The binder covered a patch of a bacterial molybdenum cofactor carrier where loops rich in charged residues lay beside helices presenting tyrosine, leucine and glutamine. An 83-residue minibinder, it laid two helices across this surface.

Target sequence: MQGKHLATVIQIVSGGQTGADRAALDWAIQQGIAHGGWCPRGRRADEAAPIDMRYHLRETPSDEYAQRTEWNVRDSDGTVIFTYASALTGGSALTLQLAQQYQKPALHIHQACEHPADLLLTFLRQHNIHILNIAGPRAASEPDIGPFVIAVLDQALQRIA

Starting binder: SQEELARRRAELKRQLHERFDEYADPAMEQVGIEAEIAATGSGVRKRELRARLAVVKAQAQEVNQQETDLEAQQREVRALMAQ

This is the structural model for those sequences.
Amino acid sequence: MQGKHLATVIQIVSGGQTGADRAALDWAIQQGIAHGGWCPRGRRADEAAPIDMRYHLRETPSDEYAQRTEWNVRDSDGTVIFTYASALTGGSALTLQLAQQYQKPALHIHQACEHPADLLLTFLRQHNIHILNIAGPRAASEPDIGPFVIAVLDQALQRIA
Amino acid sequence: SQEELARRRAELKRQLHERFDEYADPAMEQVGIEAEIAATGSGVRKRELRARLAVVKAQAQEVNQQETDLEAQQREVRALMAQ
Repeated sequence: MQGKHLATVIQIVSGGQTGADRAALDWAIQQGIAHGGWCPRGRRADEAAPIDMRYHLRETPSDEYAQRTEWNVRDSDGTVIFTYASALTGGSALTLQLAQQYQKPALHIHQACEHPADLLLTFLRQHNIHILNIAGPRAASEPDIGPFVIAVLDQALQRIA
Repeated sequence: SQEELARRRAELKRQLHERFDEYADPAMEQVGIEAEIAATGSGVRKRELRARLAVVKAQAQEVNQQETDLEAQQREVRALMAQ
């Protein structure tokens, strides 16, 4: 039995961190789309409790954020990086660099992009992406990032309904 | 006091944000060095790059440890505030 899809995407993965990562997983669960991904050893995130077990994440051997970021890029067909700001910095820049190293397709969507849902759908189809890695900043860094991710995913889903 | 705990929580949040930014720089340098090692055919250059890689990994590990320590303090403050 196949679950619900977002165009070519059958599974959404992320690192499970607050912000962009968590919003993507919450959205996938809400829509009935399969989810997964790698998180650091100990289900580490920038909050007091370990990442809730409702998120079906596997733990990397290291507790460092960089290893699970690398493995999510490596083990997906492509990566979409959401940011509110137009420049990639910090962990989002690391994600892009890893995608380039693994020669995996990557797309950056920021709040000033025109037609972000169309950009997303074109990217998914152009690269035939089945396992989509979603990345972006922590909620502490960009508090509005979660709603932005959800709005773009909702718009994309509506366009293919 | 709950006011003192709230100020401590805000400070920890700021410190974690700062460490997150600091961690990205050595992690990105590590990735770049690893890519150059894979691309070079020179054994001398590889040895030089591996020496640099060891330094950069130590820097990343130090920042990671500082972040881990701050996350533990964050847990403690939240537990105290729940009383």

All structures and outcomes described here were computed rather than measured, and real binding may differ.

## Mutant 1: N64F

N64F was evaluated against the starting design, and the prediction was unfavorable. On binder helix 2, Asn64 had hydrogen-bonded to target Arg44 and Asp63 and rested against Glu64. A phenyl ring cannot make those bonds, a likely cause, although the mutant could not be placed reliably.

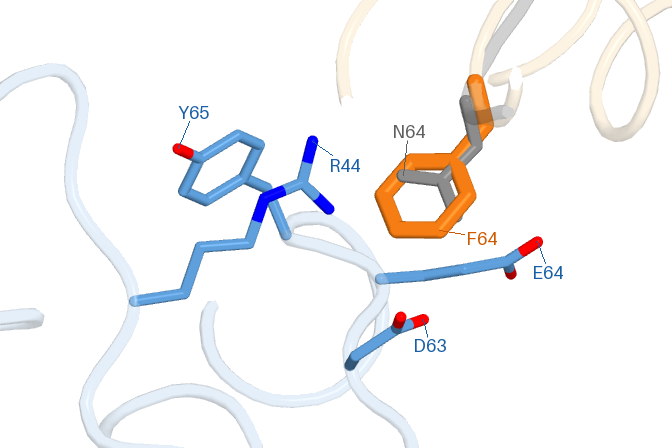
N64F overlaid on the earlier pose, with the old side chain gray, the new one orange, and target Arg44, Asp63 and Glu64 blue. Throughout, dashed lines are the polar contacts of just the one model drawn; the text counts only contacts that most of the models share.

## Mutant 2: V31Q and Q61R

The computed verdict on V31Q with Q61R was reduced binding. Val31, on binder helix 1, had packed against target Gln97 and Leu98, whereas Gln61, on helix 2, only grazed target Glu64. Losing a nonpolar contact may have hurt, but the pose was uncertain and the pairing obscured each change's share.

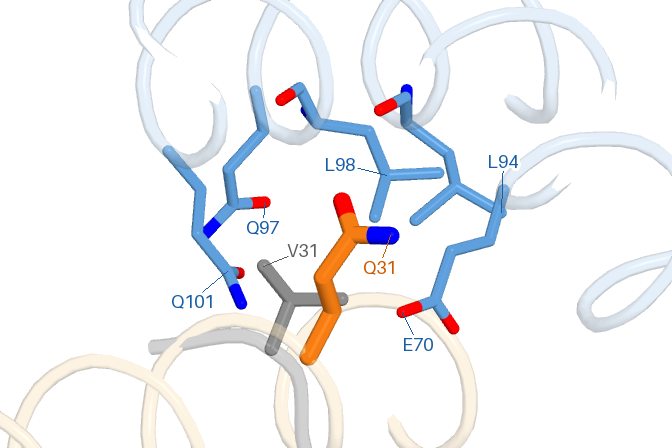
V31Q overlaid on the earlier pose, near target Gln97 and Leu98.

## Mutant 3: E71V

When E71V was introduced, the complex was predicted to be weaker. Glu71, on binder helix 2, had formed a salt bridge with target Arg44 and a hydrogen bond with Tyr65. No dependable pose emerged, plausibly because valine can supply neither.

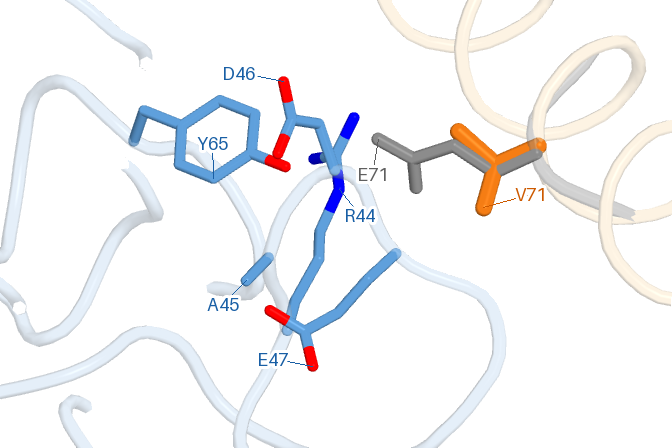
E71V overlaid on the earlier pose, near target Arg44 and Tyr65.

## Mutant 4: N64Q and E67Y

Calculations indicated that N64Q with E67Y disfavored complex formation. Glu67, on binder helix 2, had formed salt bridges with target Arg44 and Arg138. Tyrosine removed that charge and added bulk, while glutamine lengthened the hydrogen-bonding side chain at binder position 64. Either could have spoiled the fit, which remained unresolved.

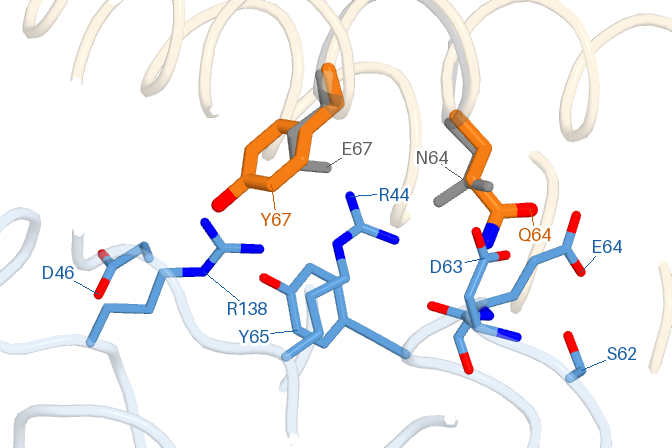
E67Y and N64Q overlaid on the earlier pose, near target Arg44, Asp63 and Arg138.

## Mutant 5: H17R

For H17R, the computed call was unfavorable. His17, on binder helix 1, had touched and hydrogen-bonded to target Ser141. The longer, positively charged arginine perhaps suited this loop poorly, though there was no trustworthy pose to confirm it.

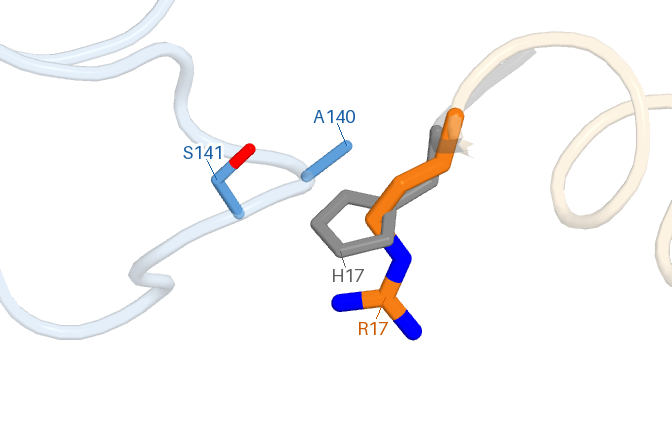
H17R overlaid on the earlier pose, near target Ala140 and Ser141.

## Mutant 6: N64G and R75E

The verdict on N64G with R75E was reduced predicted binding. Glycine removed the amide that had bonded to target Arg44 and Asp63, and glutamate reversed the charge where binder Arg75 had leaned on target Ala48. Both were plausible liabilities, but the mutant's placement was uncertain. The starting design remained the running best.

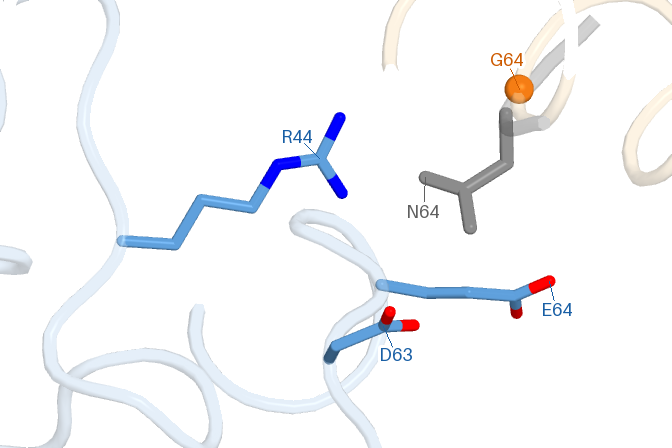
N64G overlaid on the earlier pose, near target Arg44 and Asp63.

## Mutant 7: Q61R

With Q61R alone, the modelled complex was tighter, and it became the running best. Binder Arg61, like the glutamine before it, only brushed target Glu64, while binder Glu71 gained packing against target Arg44. Attraction between opposite charges may have helped without close contact. In hindsight, V31Q was the likely liability in mutant 2.

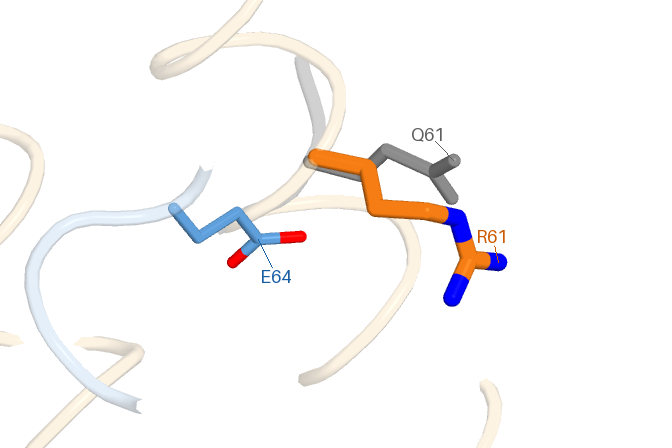
Q61R beside target Glu64.

## Mutant 8: T68D

Calculations indicated that T68D strongly disfavored the complex. Thr68, on binder helix 2, had made only glancing contact with target Arg44 and Asp63. No reliable pose was found, but repulsion between the new carboxylate and target Asp63 was a reasonable inference.

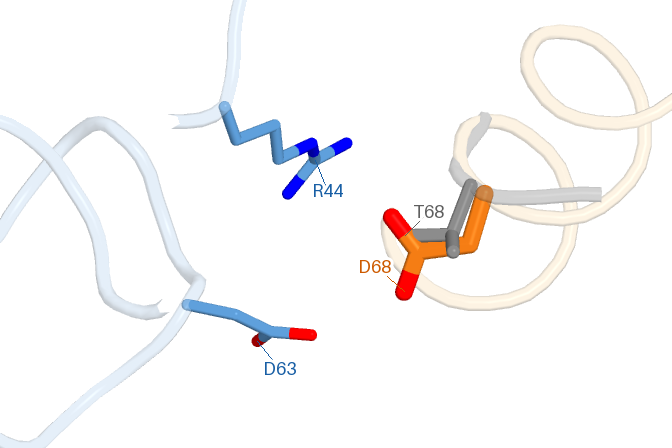
T68D overlaid on the earlier pose, near target Arg44 and Asp63.

## Mutant 9: E67A and T68K

E67A and T68K were evaluated together, and the prediction was strongly favorable. Binder Lys68 packed against target Arg44 and Asp63 and formed a salt bridge with the latter. Binder Ala67 gave up the bridges to target Arg44 and Arg138, so these were evidently dispensable here. Elsewhere, binder Phe20 reached target Tyr65, and binder Lys13 left target Ala140. Both changes were carried forward, and neither could be credited alone.

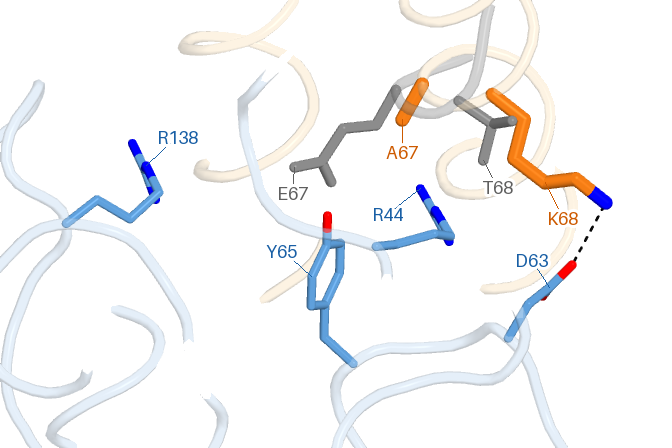
T68K and E67A with target Arg44, Asp63, Tyr65 and Arg138.

## Mutant 10: F20I

The computed verdict on F20I was improved binding, and the change was kept. On binder helix 1, Ile20 retained phenylalanine's contacts with target Tyr65 and Arg138 and added Asp46. Binder His17 and Tyr23 gained packing against target Ala140 and Tyr65, respectively, suggesting that the smaller, branched side chain let the helix settle closer.

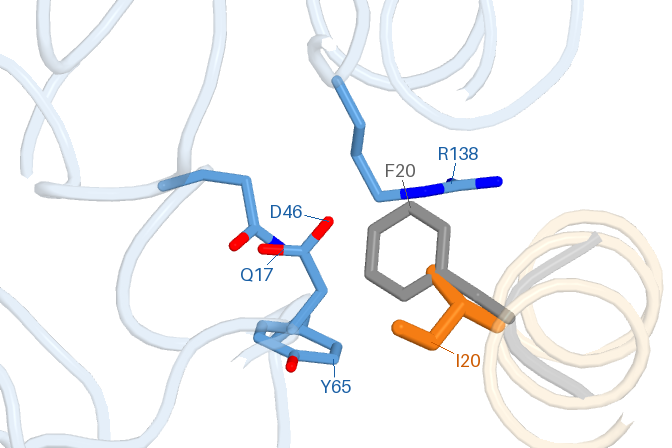
F20I with target Asp46, Tyr65 and Arg138.

## Mutant 11: I20V, A27K and K68F

When I20V, A27K and K68F were introduced, the predicted complex was much weaker. The binder's shorter Val20 lost target Asp46, and its Phe68 kept target Arg44 but lost both packing and salt bridge with Asp63. These losses apparently outweighed the gains of binder Lys27, which paired with target Glu64 and pressed against Ala66 and Leu94, residues that alanine had only skimmed.

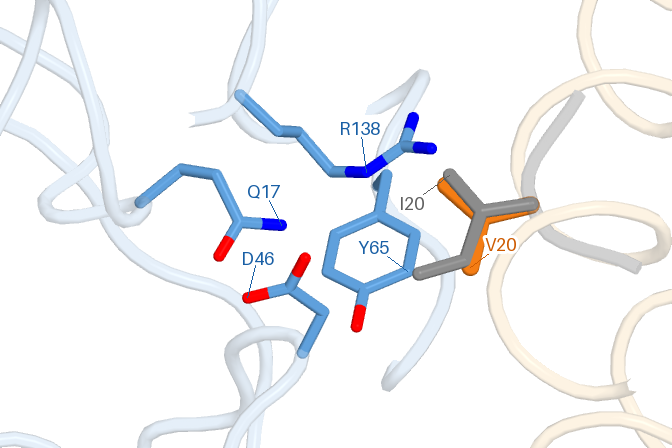
I20V with target Asp46, Tyr65 and Arg138.

## Mutant 12: L16Y, G32T and K68I

Calculations indicated that L16Y, G32T and K68I together favored complex formation, giving a new running best. On binder helix 1, Tyr16 kept leucine's contact with target Asp46 and added a hydrogen bond to Tyr65. Binder Thr32 hydrogen-bonded to target Gln97, which glycine had scarcely reached. Binder Ile68 surrendered the salt bridge but still lay against target Arg44 and Asp63.

Binder Arg78 also gained hydrogen bonds to the backbone of target Glu47 and Ala48, although binder Ile20 lost target Asp46. The new bonds may collectively have repaid the losses.

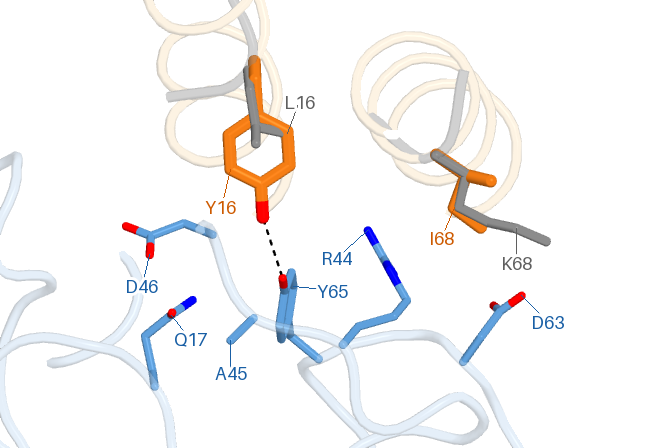
L16Y and K68I with target Arg44, Asp46, Asp63 and Tyr65.

## Mutant 13: Y16D

For Y16D, the computed call was strongly unfavorable. The binder's tyrosine had rested on target Asp46 and bonded to Tyr65. Aspartate was probably too short to do the same and may have been repelled by Asp46, though its placement could not be established.

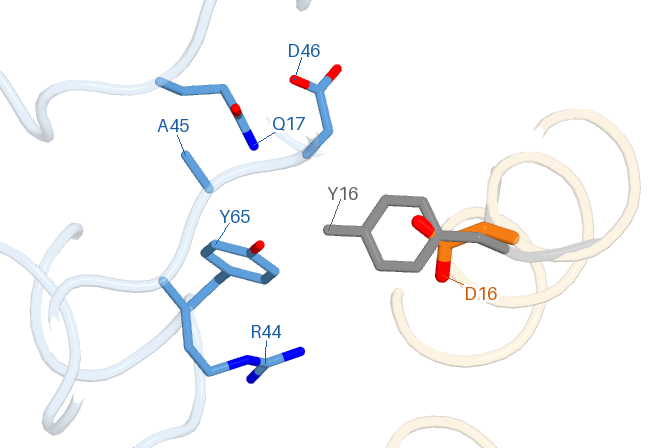
Y16D overlaid on the earlier pose, near target Asp46 and Tyr65.

## Mutant 14: I68Q

The verdict on I68Q was reduced predicted binding. Glutamine still touched target Arg44 but exchanged packing against Asp63 for a hydrogen bond. Farther along helix 2, binder Gln74 lost target Ala48, and binder Arg78 lost its bonds to the target backbone. The new polar contact seemingly came at the expense of the helix's wider fit.

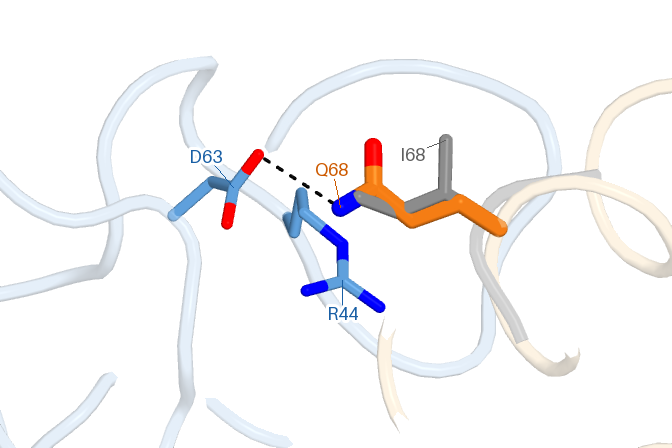
I68Q with target Arg44 and Asp63.

## Mutant 15: Y23F and M28Q

With Y23F and M28Q, the complex was expected to be much weaker. On binder helix 1, Tyr23 had hydrogen-bonded to target Glu64 and the Ala66 backbone, while binder Met28 had covered target Ala93, Leu94 and Gln97. Deleting the hydroxyl, putting an amide on a largely nonpolar patch, or both could explain the result; no reliable pose distinguished them.

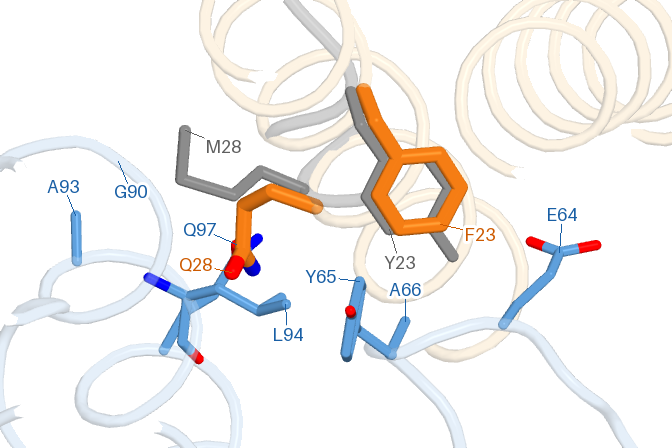
M28Q and Y23F overlaid on the earlier pose, near target Glu64, Ala66, Leu94 and Gln97.

## The resulting interface

Mutant 12 was the best overall, with predicted binding far better than that of the start. It carried L16Y, F20I, G32T, Q61R, E67A and T68I.

Final binder: SQEELARRRAELKRQYHERIDEYADPAMEQVTIEAEIAATGSGVRKRELRARLAVVKAQAREVNQQAIDLEAQQREVRALMAQ

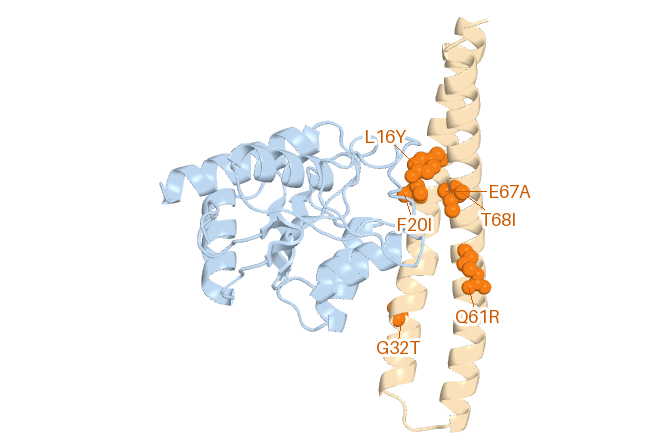
The final complex, with the target pale blue, the binder pale orange, and side chains that differ from the start as orange spheres.

On binder helix 1, the predictions favored Tyr16 and Ile20 around target Tyr65, with nonpolar Met28 and Val31 against the target helix bearing Leu94 and Leu98. Polar partners accompanied this packing: binder His17 and Asp21 for target Arg138, binder Tyr23 for target Glu64, and binder Thr32 for target Gln97. Several of these were never tested singly.

On helix 2, they favored an arginine at position 61, the short amide of Asn64, a small Ala67 beside a packing Ile68, and the carboxylate of Glu71, together facing target Arg44, Asp63 and Glu64. Binder Arg78 held the target's loop backbone.

They argued most clearly against aspartate at binder positions 16 and 68, both near target carboxylates, and also against arginine at 17, phenylalanine at 64, glutamine at 68 and valine at 71. An added hydrogen bond or salt bridge did not ensure better predicted binding when contacts elsewhere were lost.